Proteasome chaperone 3 from Zygosaccharomyces poses a problem of mixed chemistry. Its helices present aliphatic and aromatic side chains among charged and amide groups, with an acidic loop alongside. A binder has to cover the greasy surface without stranding the polar groups away from water.

The target sequence: MYHKEFTVGFPEEVLPRAELELHSVHFNNKILLQVRCNGEMDATYEVLPRGLEPLQRPLAGFSVDDDEFSGDHMSDWQVICRLGDSNDAQLPVVCTQIGELYRRVIIPSNVDGLYQNDEIQSRGLVITMSSKMWKDNEKNFEKLIFVLGSIKQMYNS

The starting minibinder, 66 residues long: DVEEEIEKIVKKIVGDNEEVKKFALRLIDIFRDDDDDDDDDEEEVVILARTFVRTYLIFEQLKKKQ

Folding the sequences together gives this model.
């Protein structure tokens, strides 16, 4: 069983007095990721690749020009709220970015030895995370950058 | 030139916005492999940059709703 842990403080200018605690466990068919902030997690999302039909599902209720979506990766992911506020609009976007980091960087690096070839690698993610760290809508894009960089660094340690 | 392509994408979607350009470059650096595959990266960098700018716009729209 492959697993990683990483703990780091947020920069004071991004989220004051906050500690990010990451933990991942890799299985043959799934990767579990915990994103704790100050020891707390309260939401769970399942993040699944859509396979060969990236056009079918833009983010519901968030109608940005469909022509602009034809050239990005957001429609590649199905995000299902398993626990928490299913009406939250931010956490699904966070989850798609984490999914893209795994698809593009983590899984191809084969850190756990389970990536056998380039044909079909479709392990989904189960992400449990703090919803509270995103609530104040302050600097959430900077928080996202820091979380993504921290996940990458967890696998480089 | 990756920086020139990112600048074009940012300008097309949000106009001349140096902060969004800076954020897009930081995110792309996170997503880049440390390998030397220069030629393959340009197309994928463009798609990644669009994704990141779209993410930024979504976050900004959500701030305005609150």
């Amino acid at each position: 069983m492959y697993h990683k842990e990483f703990t780091v403080g947020f920069p004071e200018e991004v989220l004051p007095r906050a500690e990010l605690e990451l933990h991942s466990v890799h299985f043959n068919n799934k990767i579990l990721l915990q994103v704790r902030c100050n020891g707390e997690m309260d939401a769970t999302y399942e993040v699944l690749p859509r396979g060969l039909e990236p056009l079918q599902r833009p983010l519901a209720g968030f109608s940005v020009d469909d022509d602009e979506f034809s050239g990005d990766h957001m429609s590649d992911w199905q995000v299902i709220c398993r626990l928490g506020d299913s009406n939250d609009a931010q956490l699904p976007v966070v989850c798609t970015q984490i999914g893209e980091l795994y698809r593009r960087v983590i899984i191809p690096s084969n850190v756990d030895g389970l990536y056998q070839n380039d044909e079909i690698q479709s392990r989904g993610l189960v992400i449990t995370m703090s919803s509270k760290m995103w609530k104040d809508n302050e600097k959430n894009f900077e928080k996202l950058i820091f979380v993504l960089g921290s996940i990458k660094q967890m696998y480089n340690s | 030139d990756v920086e020139e392509e990112i600048e074009k994408i940012v300008k097309k979607i949000v106009g001349d916005n140096e902060e969004v350009k800076k954020f897009a470059l930081r995110l792309i650096d996170i997503f880049r492999d440390d390998d030397d595959d220069d030629d393959d990266d340009e197309e994928e960098v463009v798609i990644l940059a669009r994704t990141f700018v779209r993410t930024y716009l979504i976050f900004e729209q959500l701030k305005k709703k609150q």

No affinity has been measured here, and every structure and outcome is a computed prediction.

The binder meets the target with its second and third helices. Each mutant is compared with the incumbent, the best design so far. Substituted residues belong to the binder, and the residues they touch belong to the target.

## K63R

Lys63, near the end of helix 3, grazes target Asn137. The takeaway for K63R is that predicted binding holds steady. Arginine keeps the charge and the glancing contact, and although binder Glu44 loses its hydrogen bond to target His73, no net cost shows. The starting design stays.

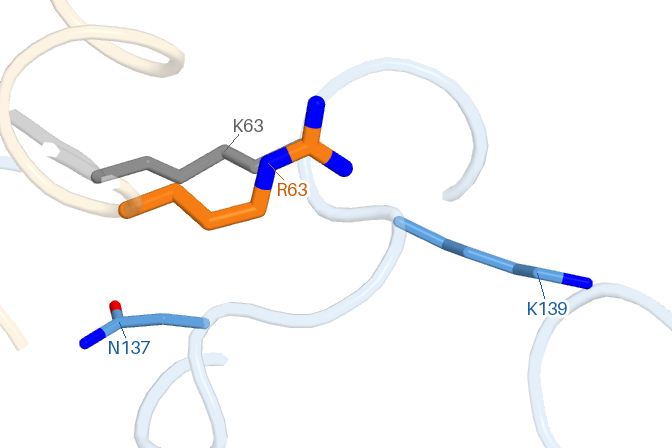
K63R beside target Asn137 and Lys139, with the old side chain gray, the new one orange and target residues blue. The close-ups each come from a single predicted structure, whose polar contacts are dashed; the text counts only contacts that most of the models share.

## R26Q

Arg26, in helix 2, lies against target Ile145. When R26Q enters the incumbent, modelled binding improves. Glutamine only brushes Ile145, so the gain may come from removing a bulky, charged group from a hydrophobic surface. R26Q is carried forward.

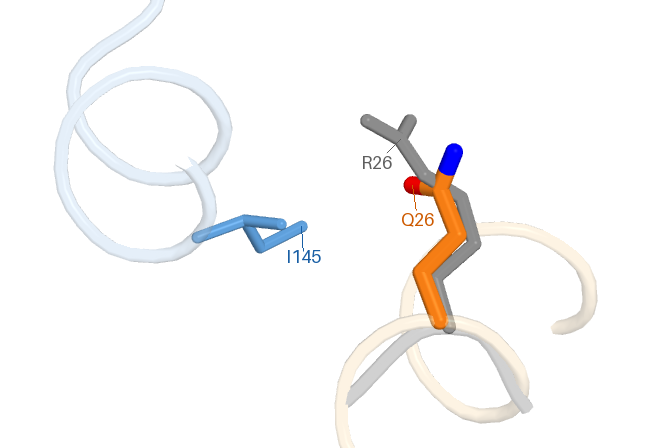
R26Q next to target Ile145.

## D38E

Asp38 sits in the binder's acidic loop, without a lasting target contact. With D38E, the binder likely ranks alongside the incumbent. Glutamate finds no partner either, and a new contact between binder Ile13 and target Phe69 brings no evident benefit. Asp38 stays.

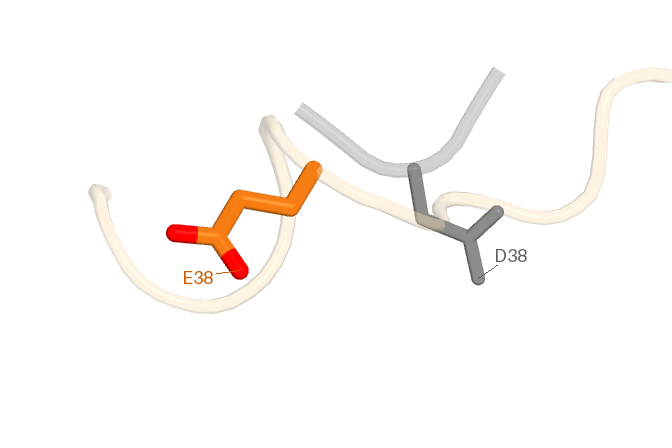
D38E, with no target residue near enough to draw.

## F23L

Phe23, in helix 2, covers target Phe141, Glu142 and Ile145. F23L seems not to matter for predicted binding. Leucine reaches the same residues, suggesting that an aromatic ring is dispensable here. The incumbent is unchanged.

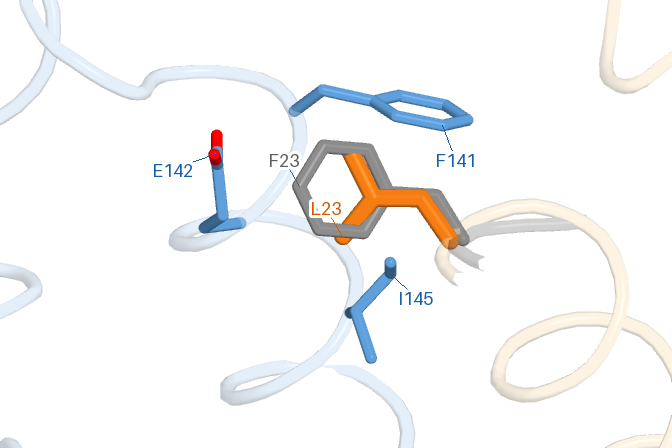
F23L with target Phe141, Glu142 and Ile145.

## L62I+K63R

In helix 3, Leu62 rests on target Ala89 and Gln90, and Lys63 now lies against Asn137. The model gives improved binding for L62I+K63R. Both new residues keep those partners. Since K63R alone was neutral in the starting design, the branched shape of isoleucine is the likelier cause, though the pair may act together. Both are carried forward.

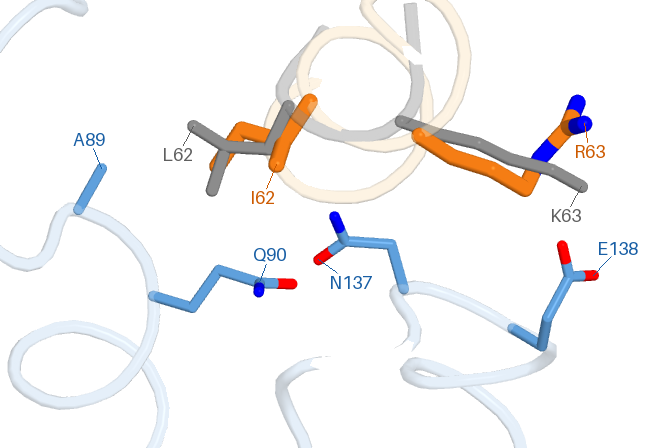
L62I+K63R with target Ala89, Gln90, Asn137 and Glu138.

## I30V

Ile30, in helix 2, contacts target Ile145, Leu148 and Gly149, while its backbone hydrogen-bonds to Lys152. The upshot of I30V is that predicted binding deteriorates. Valine keeps everything except Ile145, so being one carbon shorter probably leaves this hydrophobic patch less well filled. Ile30 stays.

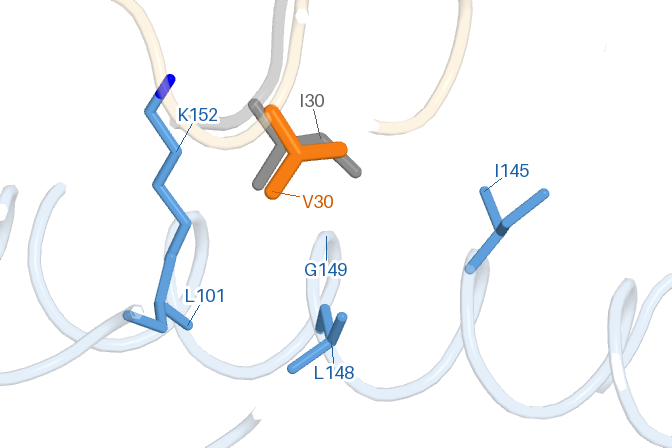
I30V among target Leu101, Ile145, Leu148, Gly149 and Lys152.

## I13M

Ile13, in helix 1, has no consistent contact with the target. Once I13M is introduced, computed binding improves. Methionine has none either, so the contacts do not explain the gain. I13M joins the incumbent.

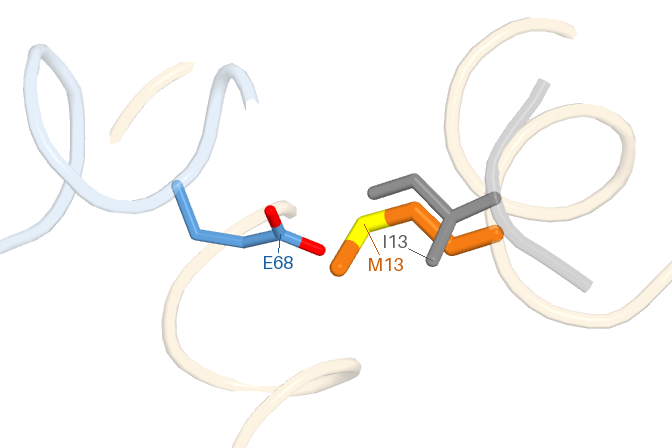
I13M with target Glu68.

## F59L

Phe59, in helix 3, nestles among target Gln90, Val93, Asn140, Phe141 and Leu144. With F59L, the binder is predicted to rank far below the incumbent. Leucine retains only Gln90 and Phe141, apparently lacking the reach to fill this hollow between helices. Binder Thr51 also leaves target Met74, and a hydrogen bond gained between binder Thr55 and target Gln97 does not compensate. Phe59 stays.

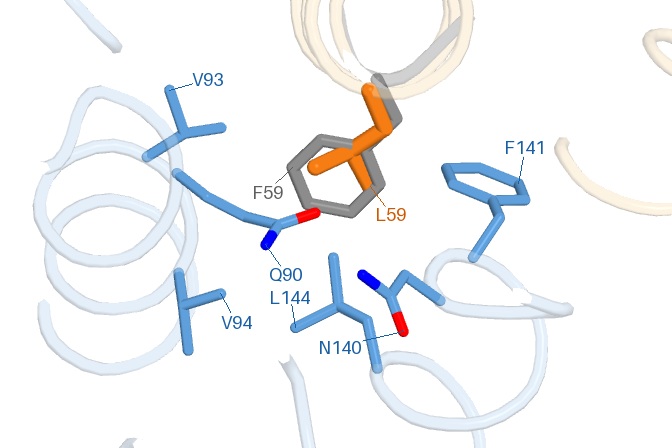
F59L among target Gln90, Val93, Val94, Asn140, Phe141 and Leu144.

## F52N

Phe52, in helix 3, only skims target Gln97 and Phe141. F52N seems to hurt badly in the binding prediction. Yet asparagine hydrogen-bonds to Gln97, and binder Gln26, Ile30 and Phe31 all gain contacts. The ring may support the binder's own packing or exclude water, neither of which a small amide would do well. Phe52 is retained.

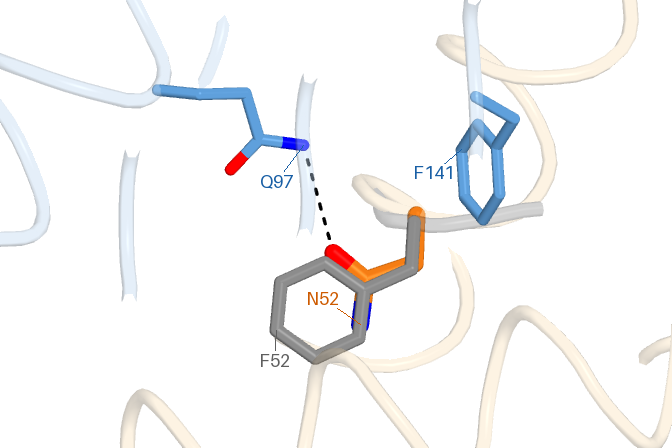
F52N with target Gln97 and Phe141.

## F23K

Phe23 still lies across target Phe141, Glu142 and Ile145. For F23K, the model returns unaltered binding. Lysine keeps these contacts, presumably using its methylenes much as leucine uses its side chain, with a charge that Glu142 can accommodate. Phe23 stays.

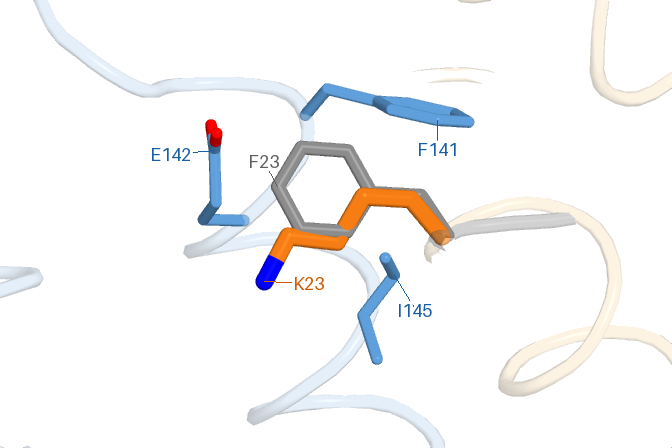
F23K with target Phe141, Glu142 and Ile145.

## A24V

Ala24, in helix 2, makes no persistent target contact. The takeaway for A24V is that predicted binding improves. Valine makes none either; its extra bulk might tighten the binder's core, but that is conjecture. A24V is carried forward.

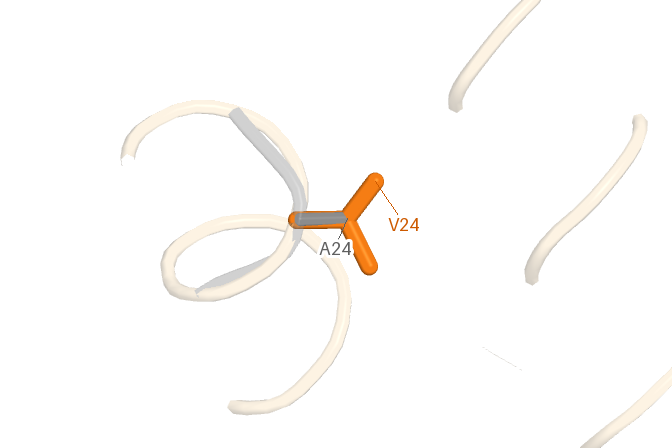
A24V, with no target residue within drawing range.

## F23L+L27A

Phe23 and Leu27, a turn apart in helix 2, share target Phe141 and Ile145, and Phe23 also meets Glu142. Introducing F23L+L27A leaves modelled binding essentially unchanged. Leu23 keeps its partners, while Ala27 loses Phe141. Binder Val24 now reaches that ring, and binder Ile30 settles against Ile145 and Lys152, so neighbours may be making up the loss. Neither substitution is kept.

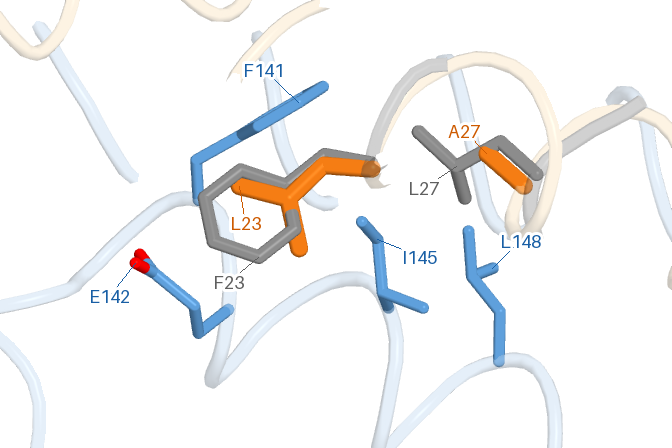
F23L+L27A with target Phe141, Glu142, Ile145 and Leu148.

## I47Y+F52L

In helix 3, Ile47 leans on Asp72 and His73 of the target loop, while Phe52 grazes Gln97 and Phe141. With I47Y+F52L, the binder likely ranks far below the incumbent. Tyr47 keeps His73 and trades Asp72 for a hydrogen bond to Asp76; Leu52 keeps the same light contacts.

Binder Thr51 now rests on target His73 but loses its hydrogen bond to that backbone and its contact with Met74. Binder Glu44 loses packing against Arg104, although Thr55 gains its bond to target Gln97. Tyrosine may disturb the fit along the loop, or losing the Phe52 ring may again be costly. The effects cannot be separated, and both substitutions are dropped.

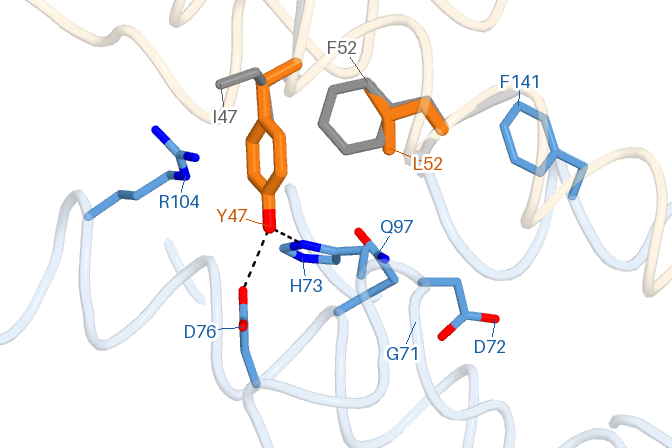
I47Y+F52L with target residues including Asp72, His73, Asp76, Gln97 and Phe141.

## D40H

Asp40, in the binder's loop, has no regular partner on the target. D40H appears to make no difference to computed binding. Histidine also stays unengaged, which probably explains the indifference. Asp40 remains.

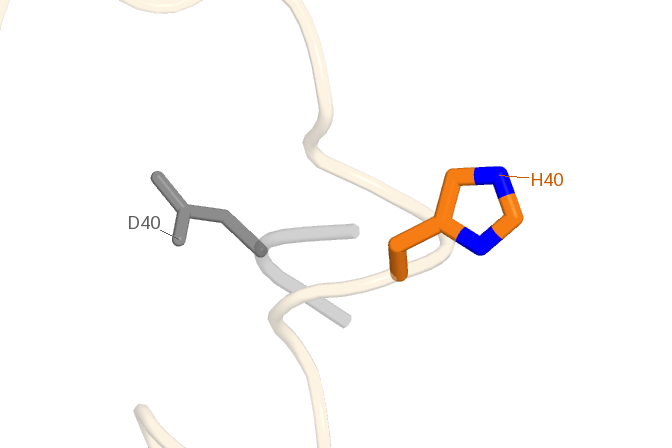
D40H, with the old binder laid onto the new pose and no target residue close enough to draw.

## E44K+Y56R

In helix 3, Glu44 hydrogen-bonds to target His73 and lies against Arg104 in a salt bridge, while Tyr56 rests on Phe141. The model gives severely impaired binding for E44K+Y56R. Lys44 loses both polar interactions and scarcely reaches Arg104, whereas Arg56 still contacts Phe141. Contacts gained by binder Ile30 and Thr55 do not rescue it. Charge reversal beside Arg104 is a plausible cause, but neither substitution is tested alone. Both are discarded.

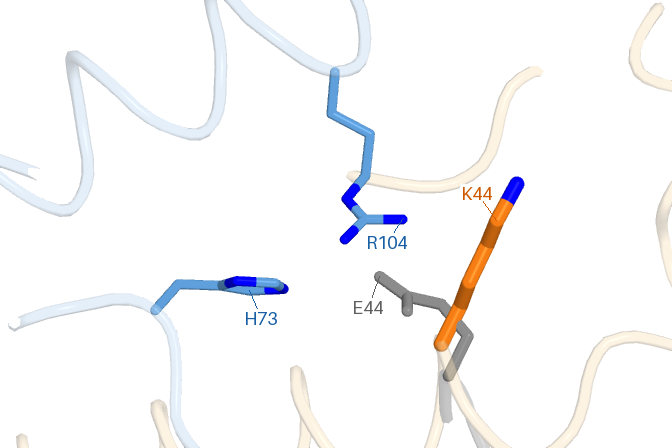
E44K with target His73 and Arg104.

## F59M

Phe59 occupies the hollow lined by target Gln90, Val93, Asn140, Phe141 and Leu144. The upshot of F59M is that predicted binding holds steady. Methionine gives up only Val93. Unlike leucine, it still reaches Asn140 and Leu144, which suggests that hydrophobic reach matters more than aromaticity. The incumbent keeps Phe59.

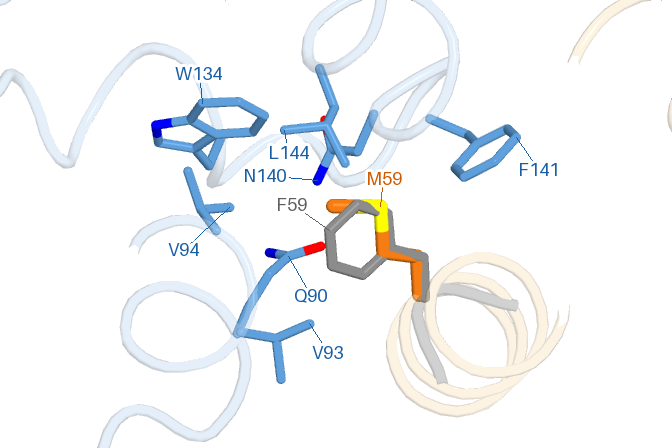
F59M among target residues including Gln90, Val93, Asn140, Phe141 and Leu144.

## D29Y

Asp29, in helix 2, makes glancing contact with target Lys152. When D29Y is introduced, expected binding is about the same. Tyrosine touches Lys152 just as lightly, so the position looks peripheral. A new hydrogen bond from binder Gln66 to target Asn137 brings no net gain, and Asp29 stays.

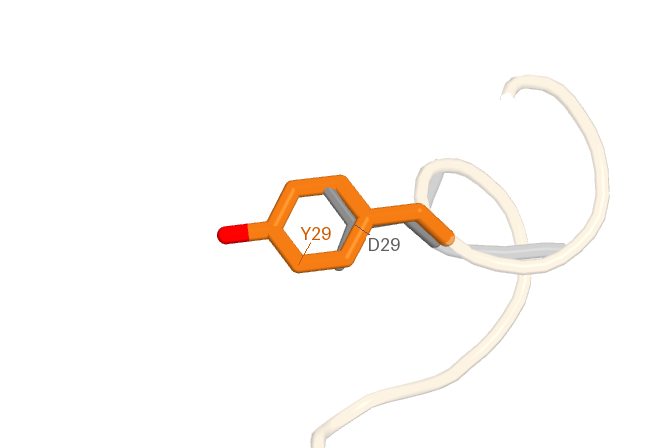
D29Y, with no target residue near enough to show.

## Q26W

Gln26 brushes target Ile145 from helix 2. With Q26W, the binder is predicted to rank below the incumbent. Tryptophan presses against Ile145, as arginine did, and binder Thr55 gains its hydrogen bond to target Gln97. Both large residues fare worse than glutamine, so bulk is a better common explanation than charge. Gln26 stays.

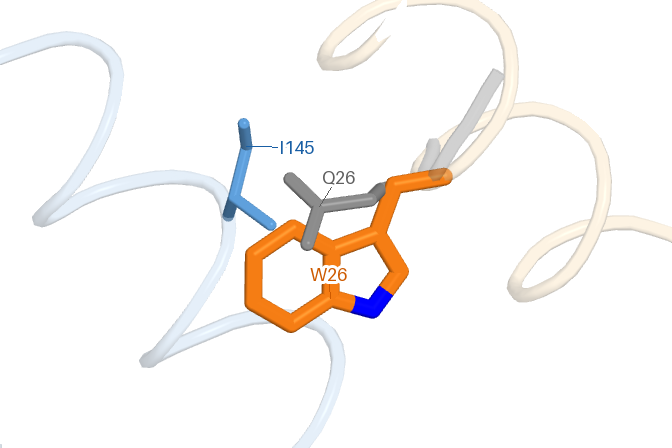
Q26W next to target Ile145.

## Y56F

Tyr56, in helix 3, sits against target Phe141. Y56F seems immaterial to predicted binding. Phenylalanine preserves the contact, implying that the hydroxyl contributes little. Binder Arg54 loses packing against target Asp72 without evident cost, and Tyr56 stays.

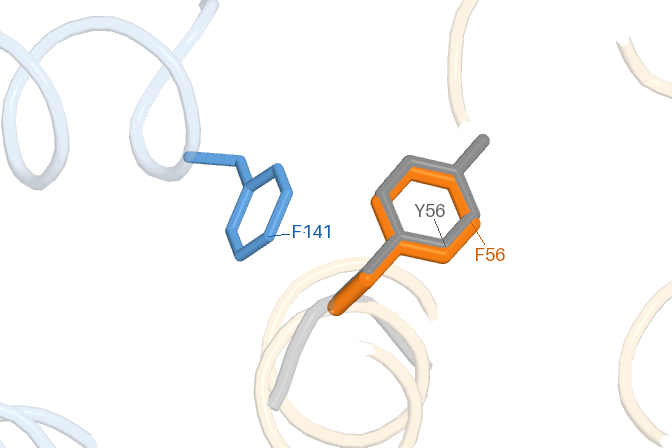
Y56F next to target Phe141.

## What the target asks of a binder

The best design carries I13M+A24V+R26Q+L62I+K63R. It is predicted to bind far better than the starting design, with a confidently modelled interface.

Its sequence: DVEEEIEKIVKKMVGDNEEVKKFVLQLIDIFRDDDDDDDDDEEEVVILARTFVRTYLIFEQIRKKQ

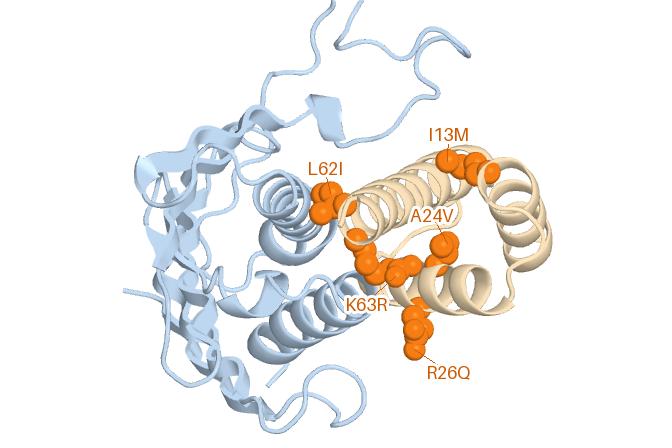
The final complex, with the target pale blue, the binder pale orange and side chains that differ from the start as orange spheres.

The predictions favor hydrophobic cover around target Phe141, Leu144 and Ile145. On the binder, that means a long nonpolar side chain at 59 (phenylalanine or methionine), isoleucine over valine at 30, and phenylalanine at 52 despite its light contacts. Position 23 accepts phenylalanine, leucine or lysine, and 56 takes tyrosine or phenylalanine. Binder Phe31, Thr55 and Ile58 extend the packed surface, though none is varied here.

On the polar side, the favored design pairs binder Glu44 with target Arg104 and His73, binder Thr51 with the His73 backbone, and binder Arg54 with target Asp72. It also has Ile62 and Arg63 at the end of helix 3, and gains from Met13 and Val24, which lie off the interface.

The predictions argue against a large residue at binder position 26, leucine at 59 and asparagine at 52, as well as the pairs I47Y+F52L and E44K+Y56R. They favor preserving hydrophobic fit and existing charge pairs over adding a hydrogen bond at their expense.